# Substitutions in an antibody Fv against a MaoC/PaaZ domain protein

The target was a MaoC/PaaZ C-terminal domain-containing protein from Actinomycetes, possibly a single domain of it. The site lay mostly on strands and loops, where acidic residues and arginines accompanied a patch of proline and tyrosine.

Target sequence: MTHGATGLGSYEAWAELQAGTVLPSVTLEVTEQTVILVPVSTWDLFPGHHSPAYARSQGQPDMYLNTIALQGFVDRAITDHLGPDAWVRRRKIAMVDSVYPGDEIRGTATILAVRRGGESVEVDATVEVSTDRGVAVRAESTTHRYRSQ

Starting heavy and light variable domains: VH: EVQLQESGPSLVKPSQTLSLTCSVTGDSVTRGAWSWIRKFPGNKLEYMGYIMTGGNTYYHPSLKSRISITRDTSKNQYYLQLNSVTTEDTATYYCARITRGYWGQGTSVTVSS VL: DIVLTQSPATLSVTPGDSVSLSCRASQSISDHVHWYQQKSHESPRLLIKYATELASGIPSRFSGSGSGTDFTLSINSVETEDFGMYFCQQRYKLPTTFGGGTKLEIK

Numbering is sequential along each chain and follows no antibody scheme. All structures and substitution effects were inferred by computational prediction, not measured.

## Heavy Y50E + light R91Y

Heavy Y50 in CDR-H2 rested against target R133, and light R91 in CDR-L3 grazed target D132, R133 and G134. For this variant, the predicted strength of binding shrank. No reliable pose emerged, so the cause was unclear, and both substitutions were dropped.

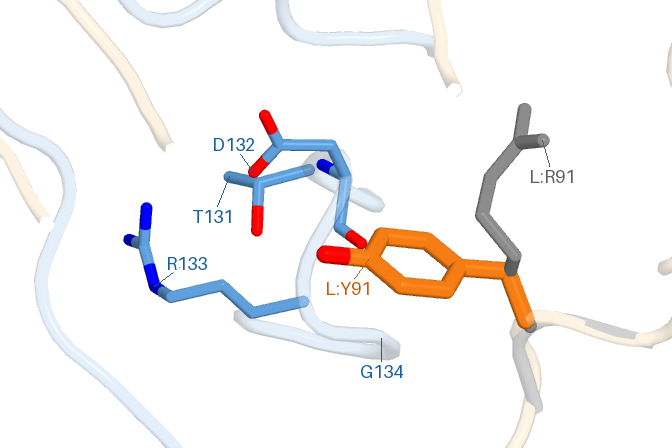
Light R91Y is overlaid on the parent pose near target D132, R133 and G134, with the old side chain gray, the new one orange and target residues blue. In every panel, a dashed line is a polar contact in that particular model; only those that persist from model to model count as bonds in the text.

## Light D31F

Light D31 in CDR-L1 formed a salt bridge with target R106 but lay near the like charge of target E128. Where D31F was made, modelled affinity slipped. The variant could not be placed with confidence and was set aside. Losing the bridge may have cost more than relieving the repulsion gained.

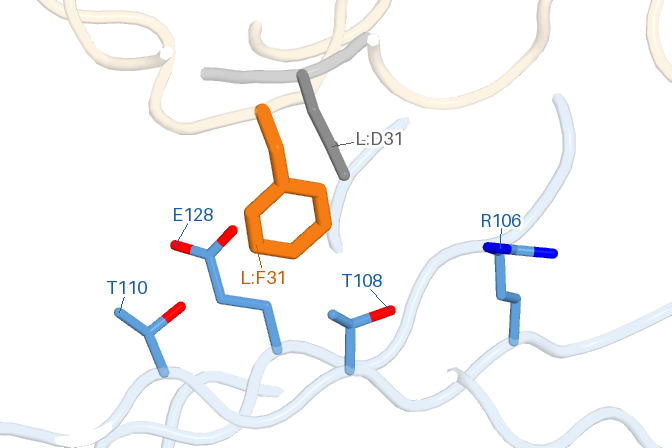
Light D31F is shown with target R106 and E128.

## Heavy G54W

Heavy G54 in CDR-H2 shared a backbone-to-backbone hydrogen bond with target P61. Incorporating G54W was predicted to reduce affinity, so glycine stayed. The pose was uncertain, but an indole may have crowded the site or disfavored a backbone shape that glycine allows.

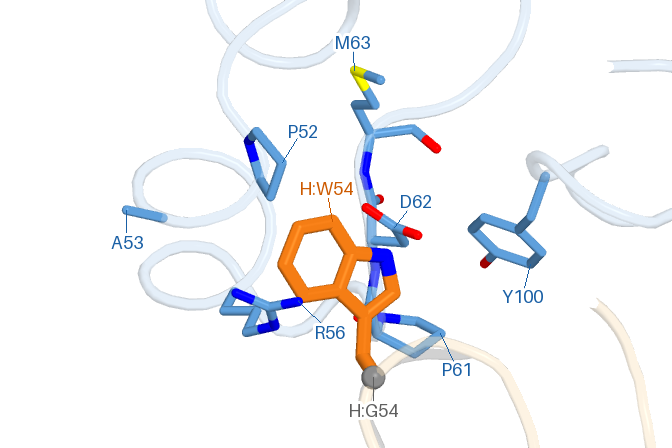
Heavy G54W is overlaid on the parent pose near target R56, P61, D62 and Y100.

## Heavy G54L + light R91M

This pair replaced the same glycine beside target P61 and the arginine that skimmed target D132 to G134. The variant was predicted to be affinity-lowering and was discarded. It gave no dependable pose. Bulk at heavy 54 was again a plausible cause, though the light substitution could have contributed.

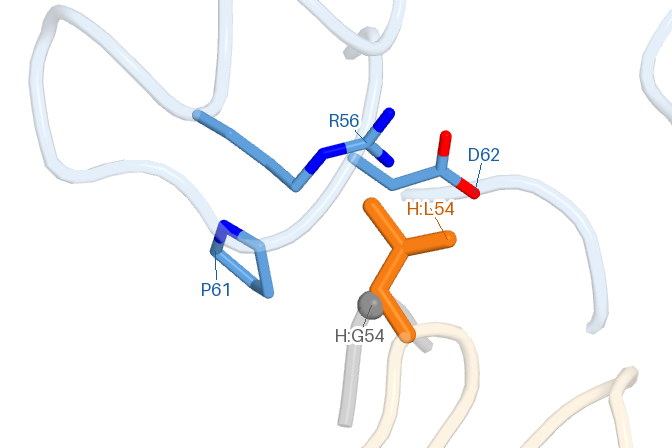
Heavy G54L is shown with target R56, P61 and D62.

## Heavy G32F + heavy M52W

Heavy G32 in CDR-H1 brushed target P101 and G102, while heavy M52 in CDR-H2 lay against target Y100 and R133. According to the structural model, the pair decreased binding, and neither was kept. The contacts were unresolved, but two added aromatic side chains may have exceeded the available room.

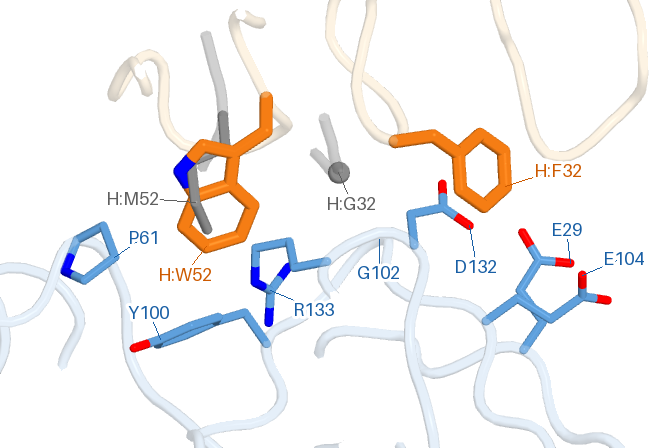
Heavy G32F + heavy M52W are shown with target P61, Y100, G102 and R133.

## Heavy N56S + light T96S

Heavy N56 in CDR-H2 leaned on target P61, and light T96 in CDR-L3 had no lasting target contact. With both serines, the binder was expected to bind more avidly, and this became the parent sequence.

Heavy S56 still met target P61, and light S96 remained unengaged. Heavy T53 traded a hydrogen bond to the target P101 backbone for one to target D62, while heavy G54 lost its bond to target P61. The smaller heavy 56 side chain may have let CDR-H2 resettle, but neither substitution was tested alone.

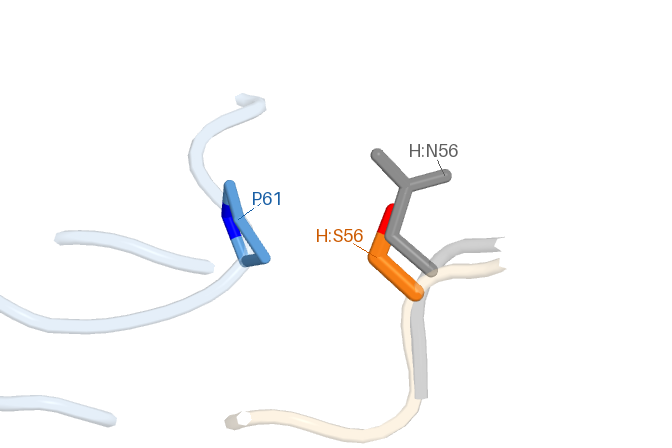
Heavy N56S is shown beside target P61.

## Heavy T53A

Heavy T53 in CDR-H2 hydrogen-bonded to target D62 and pressed against both it and target Y100. For the T53A variant, the computed strength of binding grew greatly, making it the parent sequence.

The pose shifted, bringing heavy A53 against target P101 and heavy M52 against target G102 and D103. Heavy R31 switched its salt bridge from target E32 to target E29, and heavy Y50 left target R133. Removing the branched side chain probably permitted a better overall fit, worth more than the lost hydrogen bond.

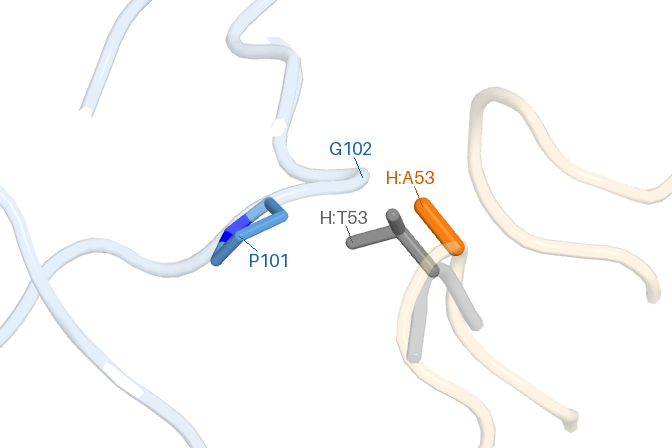
Heavy T53A is shown near target P101 and G102, with the previous binder overlaid on the new pose.

## Heavy A33N

Heavy A33 in CDR-H1 made only glancing contact with target G102. Where A33N was made, predicted affinity climbed, and the substitution joined the parent sequence.

Heavy N33 hydrogen-bonded to target D103. Heavy M52 moved from target G102 and D103 onto target P61 and Y100, heavy S56 gained a hydrogen bond to target R56, and heavy A53 eased away from target P101. The amide likely helped by offering the carboxylate a donor that alanine lacked.

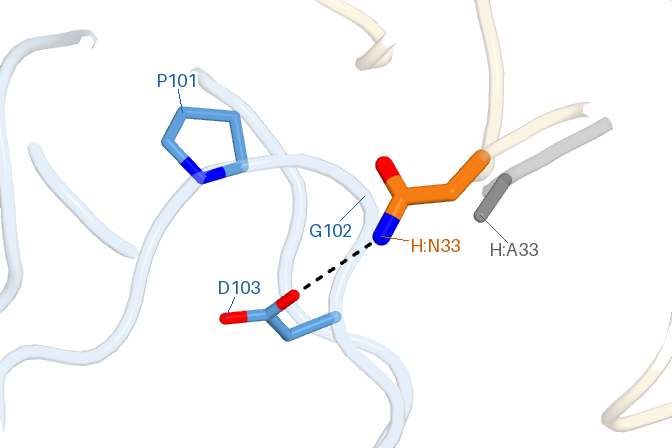
Heavy A33N is shown with target P101, G102 and D103.

## Heavy R97H

Heavy R97 in CDR-H3 now formed a salt bridge with target E104. Incorporating R97H did not appreciably alter computed affinity, and the parent sequence stood.

Histidine found no steady partner, and heavy R100 also lost its bridge to target E104. Heavy T99 went from packing against target D132 to hydrogen-bonding with it. Either that bond compensated or the two bridges had contributed little.

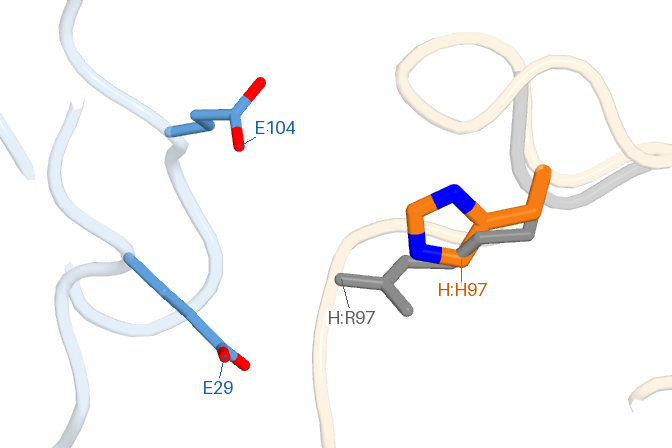
Heavy R97H is shown with target E29 and E104.

## Heavy G54D

The backbone of heavy G54 by now hydrogen-bonded to target R56. Variant G54D was predicted to be strongly affinity-lowering and was rejected. No trustworthy pose resulted. Although aspartate might have paired with the arginine, the result suggested that this position needed glycine's small size or backbone freedom.

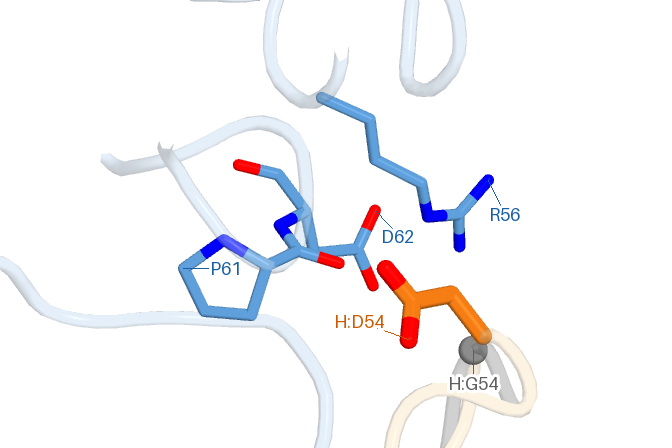
Heavy G54D is overlaid on the parent pose near target R56, P61 and D62.

## Light Y92F

Light Y92 in CDR-L3 lightly contacted target R133, G134, V135 and R138. According to the structural model, Y92F left binding essentially unaffected, and tyrosine was retained. Phenylalanine skimmed the same residues except target R138, implying that the hydroxyl added little.

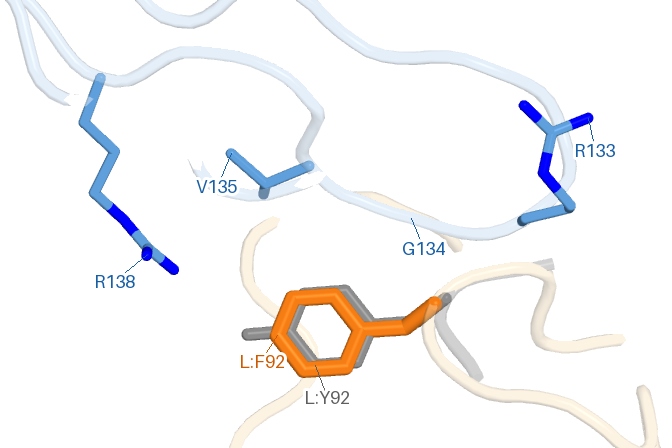
Light Y92F is shown with target R133, G134, V135 and R138.

## Heavy N33W

Heavy N33 supplied the hydrogen bond to target D103. With N33W, the binder was expected to bind less avidly, so asparagine remained.

Tryptophan lay against target Y100, G102, D103 and R133 and hydrogen-bonded to the target P101 backbone. That broader contact apparently could not replace a polar partner for the carboxylate, consistent with asparagine also outperforming alanine.

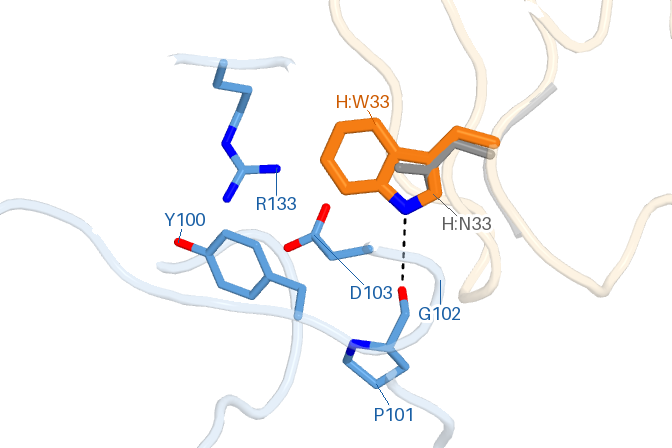
Heavy N33W is shown with target Y100, P101, D103 and R133.

## Light R91K

Light R91 sat against target D132. For the R91K variant, the modelled strength of binding persisted, and the parent sequence was unchanged.

Lysine kept that contact and added a salt bridge to target D132 and a backbone-to-backbone hydrogen bond with target G134. Heavy T99 exchanged packing for a hydrogen bond at target D132. The cost of stripping water from these polar groups may have offset the new bonds.

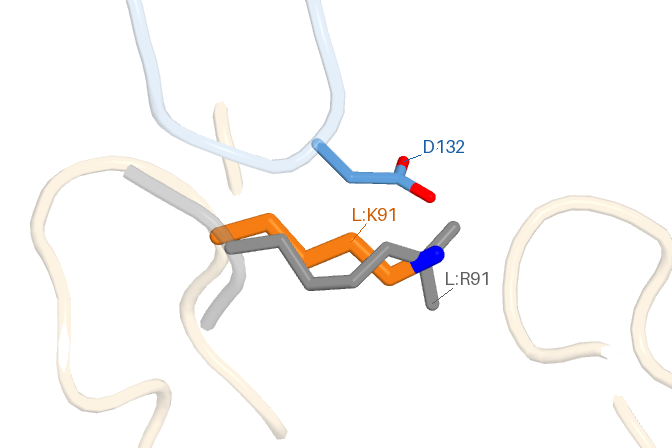
Light R91K is shown beside target D132.

## Heavy A53G + heavy G54D

Heavy A53 just reached target P101 and G102, and the heavy G54 backbone bonded to target R56. Incorporating both substitutions was predicted to reduce affinity sharply, and neither was carried forward. The pose could not be established. G54D alone had done similar harm, so it was the likely cause, and an adjacent glycine did not rescue it.

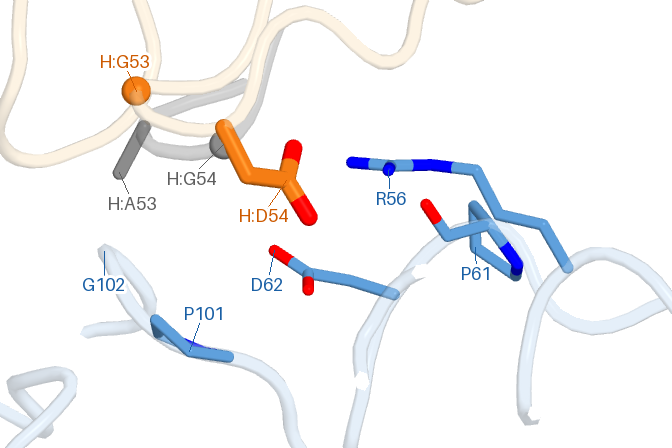
Heavy A53G + heavy G54D are overlaid on the parent pose near target R56, P61, P101 and G102.

## Heavy S56F + light L94Y

Heavy S56 rested on target P61 and hydrogen-bonded to its backbone and to target R56. Light L94 in CDR-L3 lay against target R133. This variant was computed to be affinity-lowering and was not adopted.

Heavy F56 still touched target P61 but made neither hydrogen bond. Light Y94 kept its contact with target R133 and added a backbone bond, while heavy Y50 and Y58 also engaged that arginine and heavy N33 met target G102. However, heavy R31 lost its bridge to target E29, and heavy M52 and T99 lost packing at target P61 and D132, respectively. The missing serine bonds may have mattered, but the two substitutions were not separated.

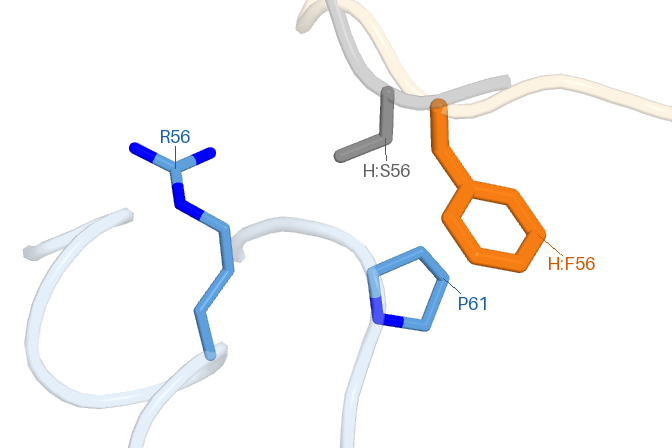
Heavy S56F is shown with target R56 and P61.

## Heavy A33N + heavy T53A + heavy N56S + light T96S

The best design carried these four substitutions. It had a confidently modelled interface and was predicted to bind far better than the start.

Final sequences: VH: EVQLQESGPSLVKPSQTLSLTCSVTGDSVTRGNWSWIRKFPGNKLEYMGYIMAGGSTYYHPSLKSRISITRDTSKNQYYLQLNSVTTEDTATYYCARITRGYWGQGTSVTVSS VL: DIVLTQSPATLSVTPGDSVSLSCRASQSISDHVHWYQQKSHESPRLLIKYATELASGIPSRFSGSGSGTDFTLSINSVETEDFGMYFCQQRYKLPSTFGGGTKLEIK

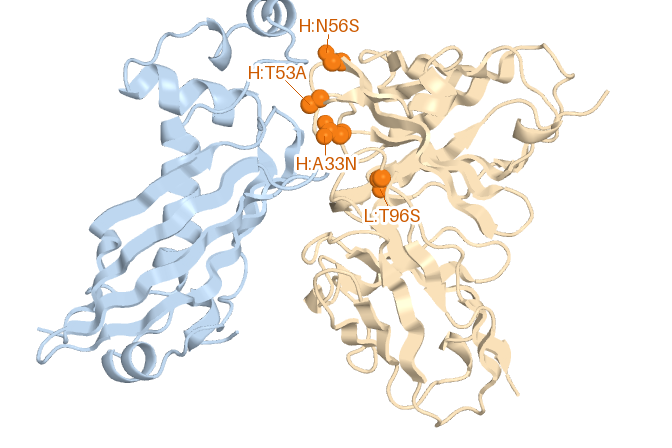
The final complex is shown with the target pale blue, the binder pale orange and the substituted side chains as orange spheres.

## What the target asked of a binder

The predictions favored small residues in CDR-H2: alanine at heavy 53, which gave the largest gain, glycine at heavy 54 and, less certainly, serine at heavy 56. Beside them, heavy M52 covered target P61 and Y100. At heavy 33 they favored a compact hydrogen-bond donor for target D103.

Complementary charges carried much of the remaining modelled interface. Heavy R31 and R100 paired with target E29, heavy R97 and R100 with target E104, and light D31 and E53 with target R106. Light Y50 also lay against target R106, and light H32 hydrogen-bonded to target E128 and S130, though neither was varied. Heavy R97H, light R91K and light Y92F were tolerated without gain.

The predictions argued against replacing heavy G54, especially with aspartate, and against trading the polar side chains at heavy 33 or light 31 for aromatic bulk. The same caution probably applied at heavy 56.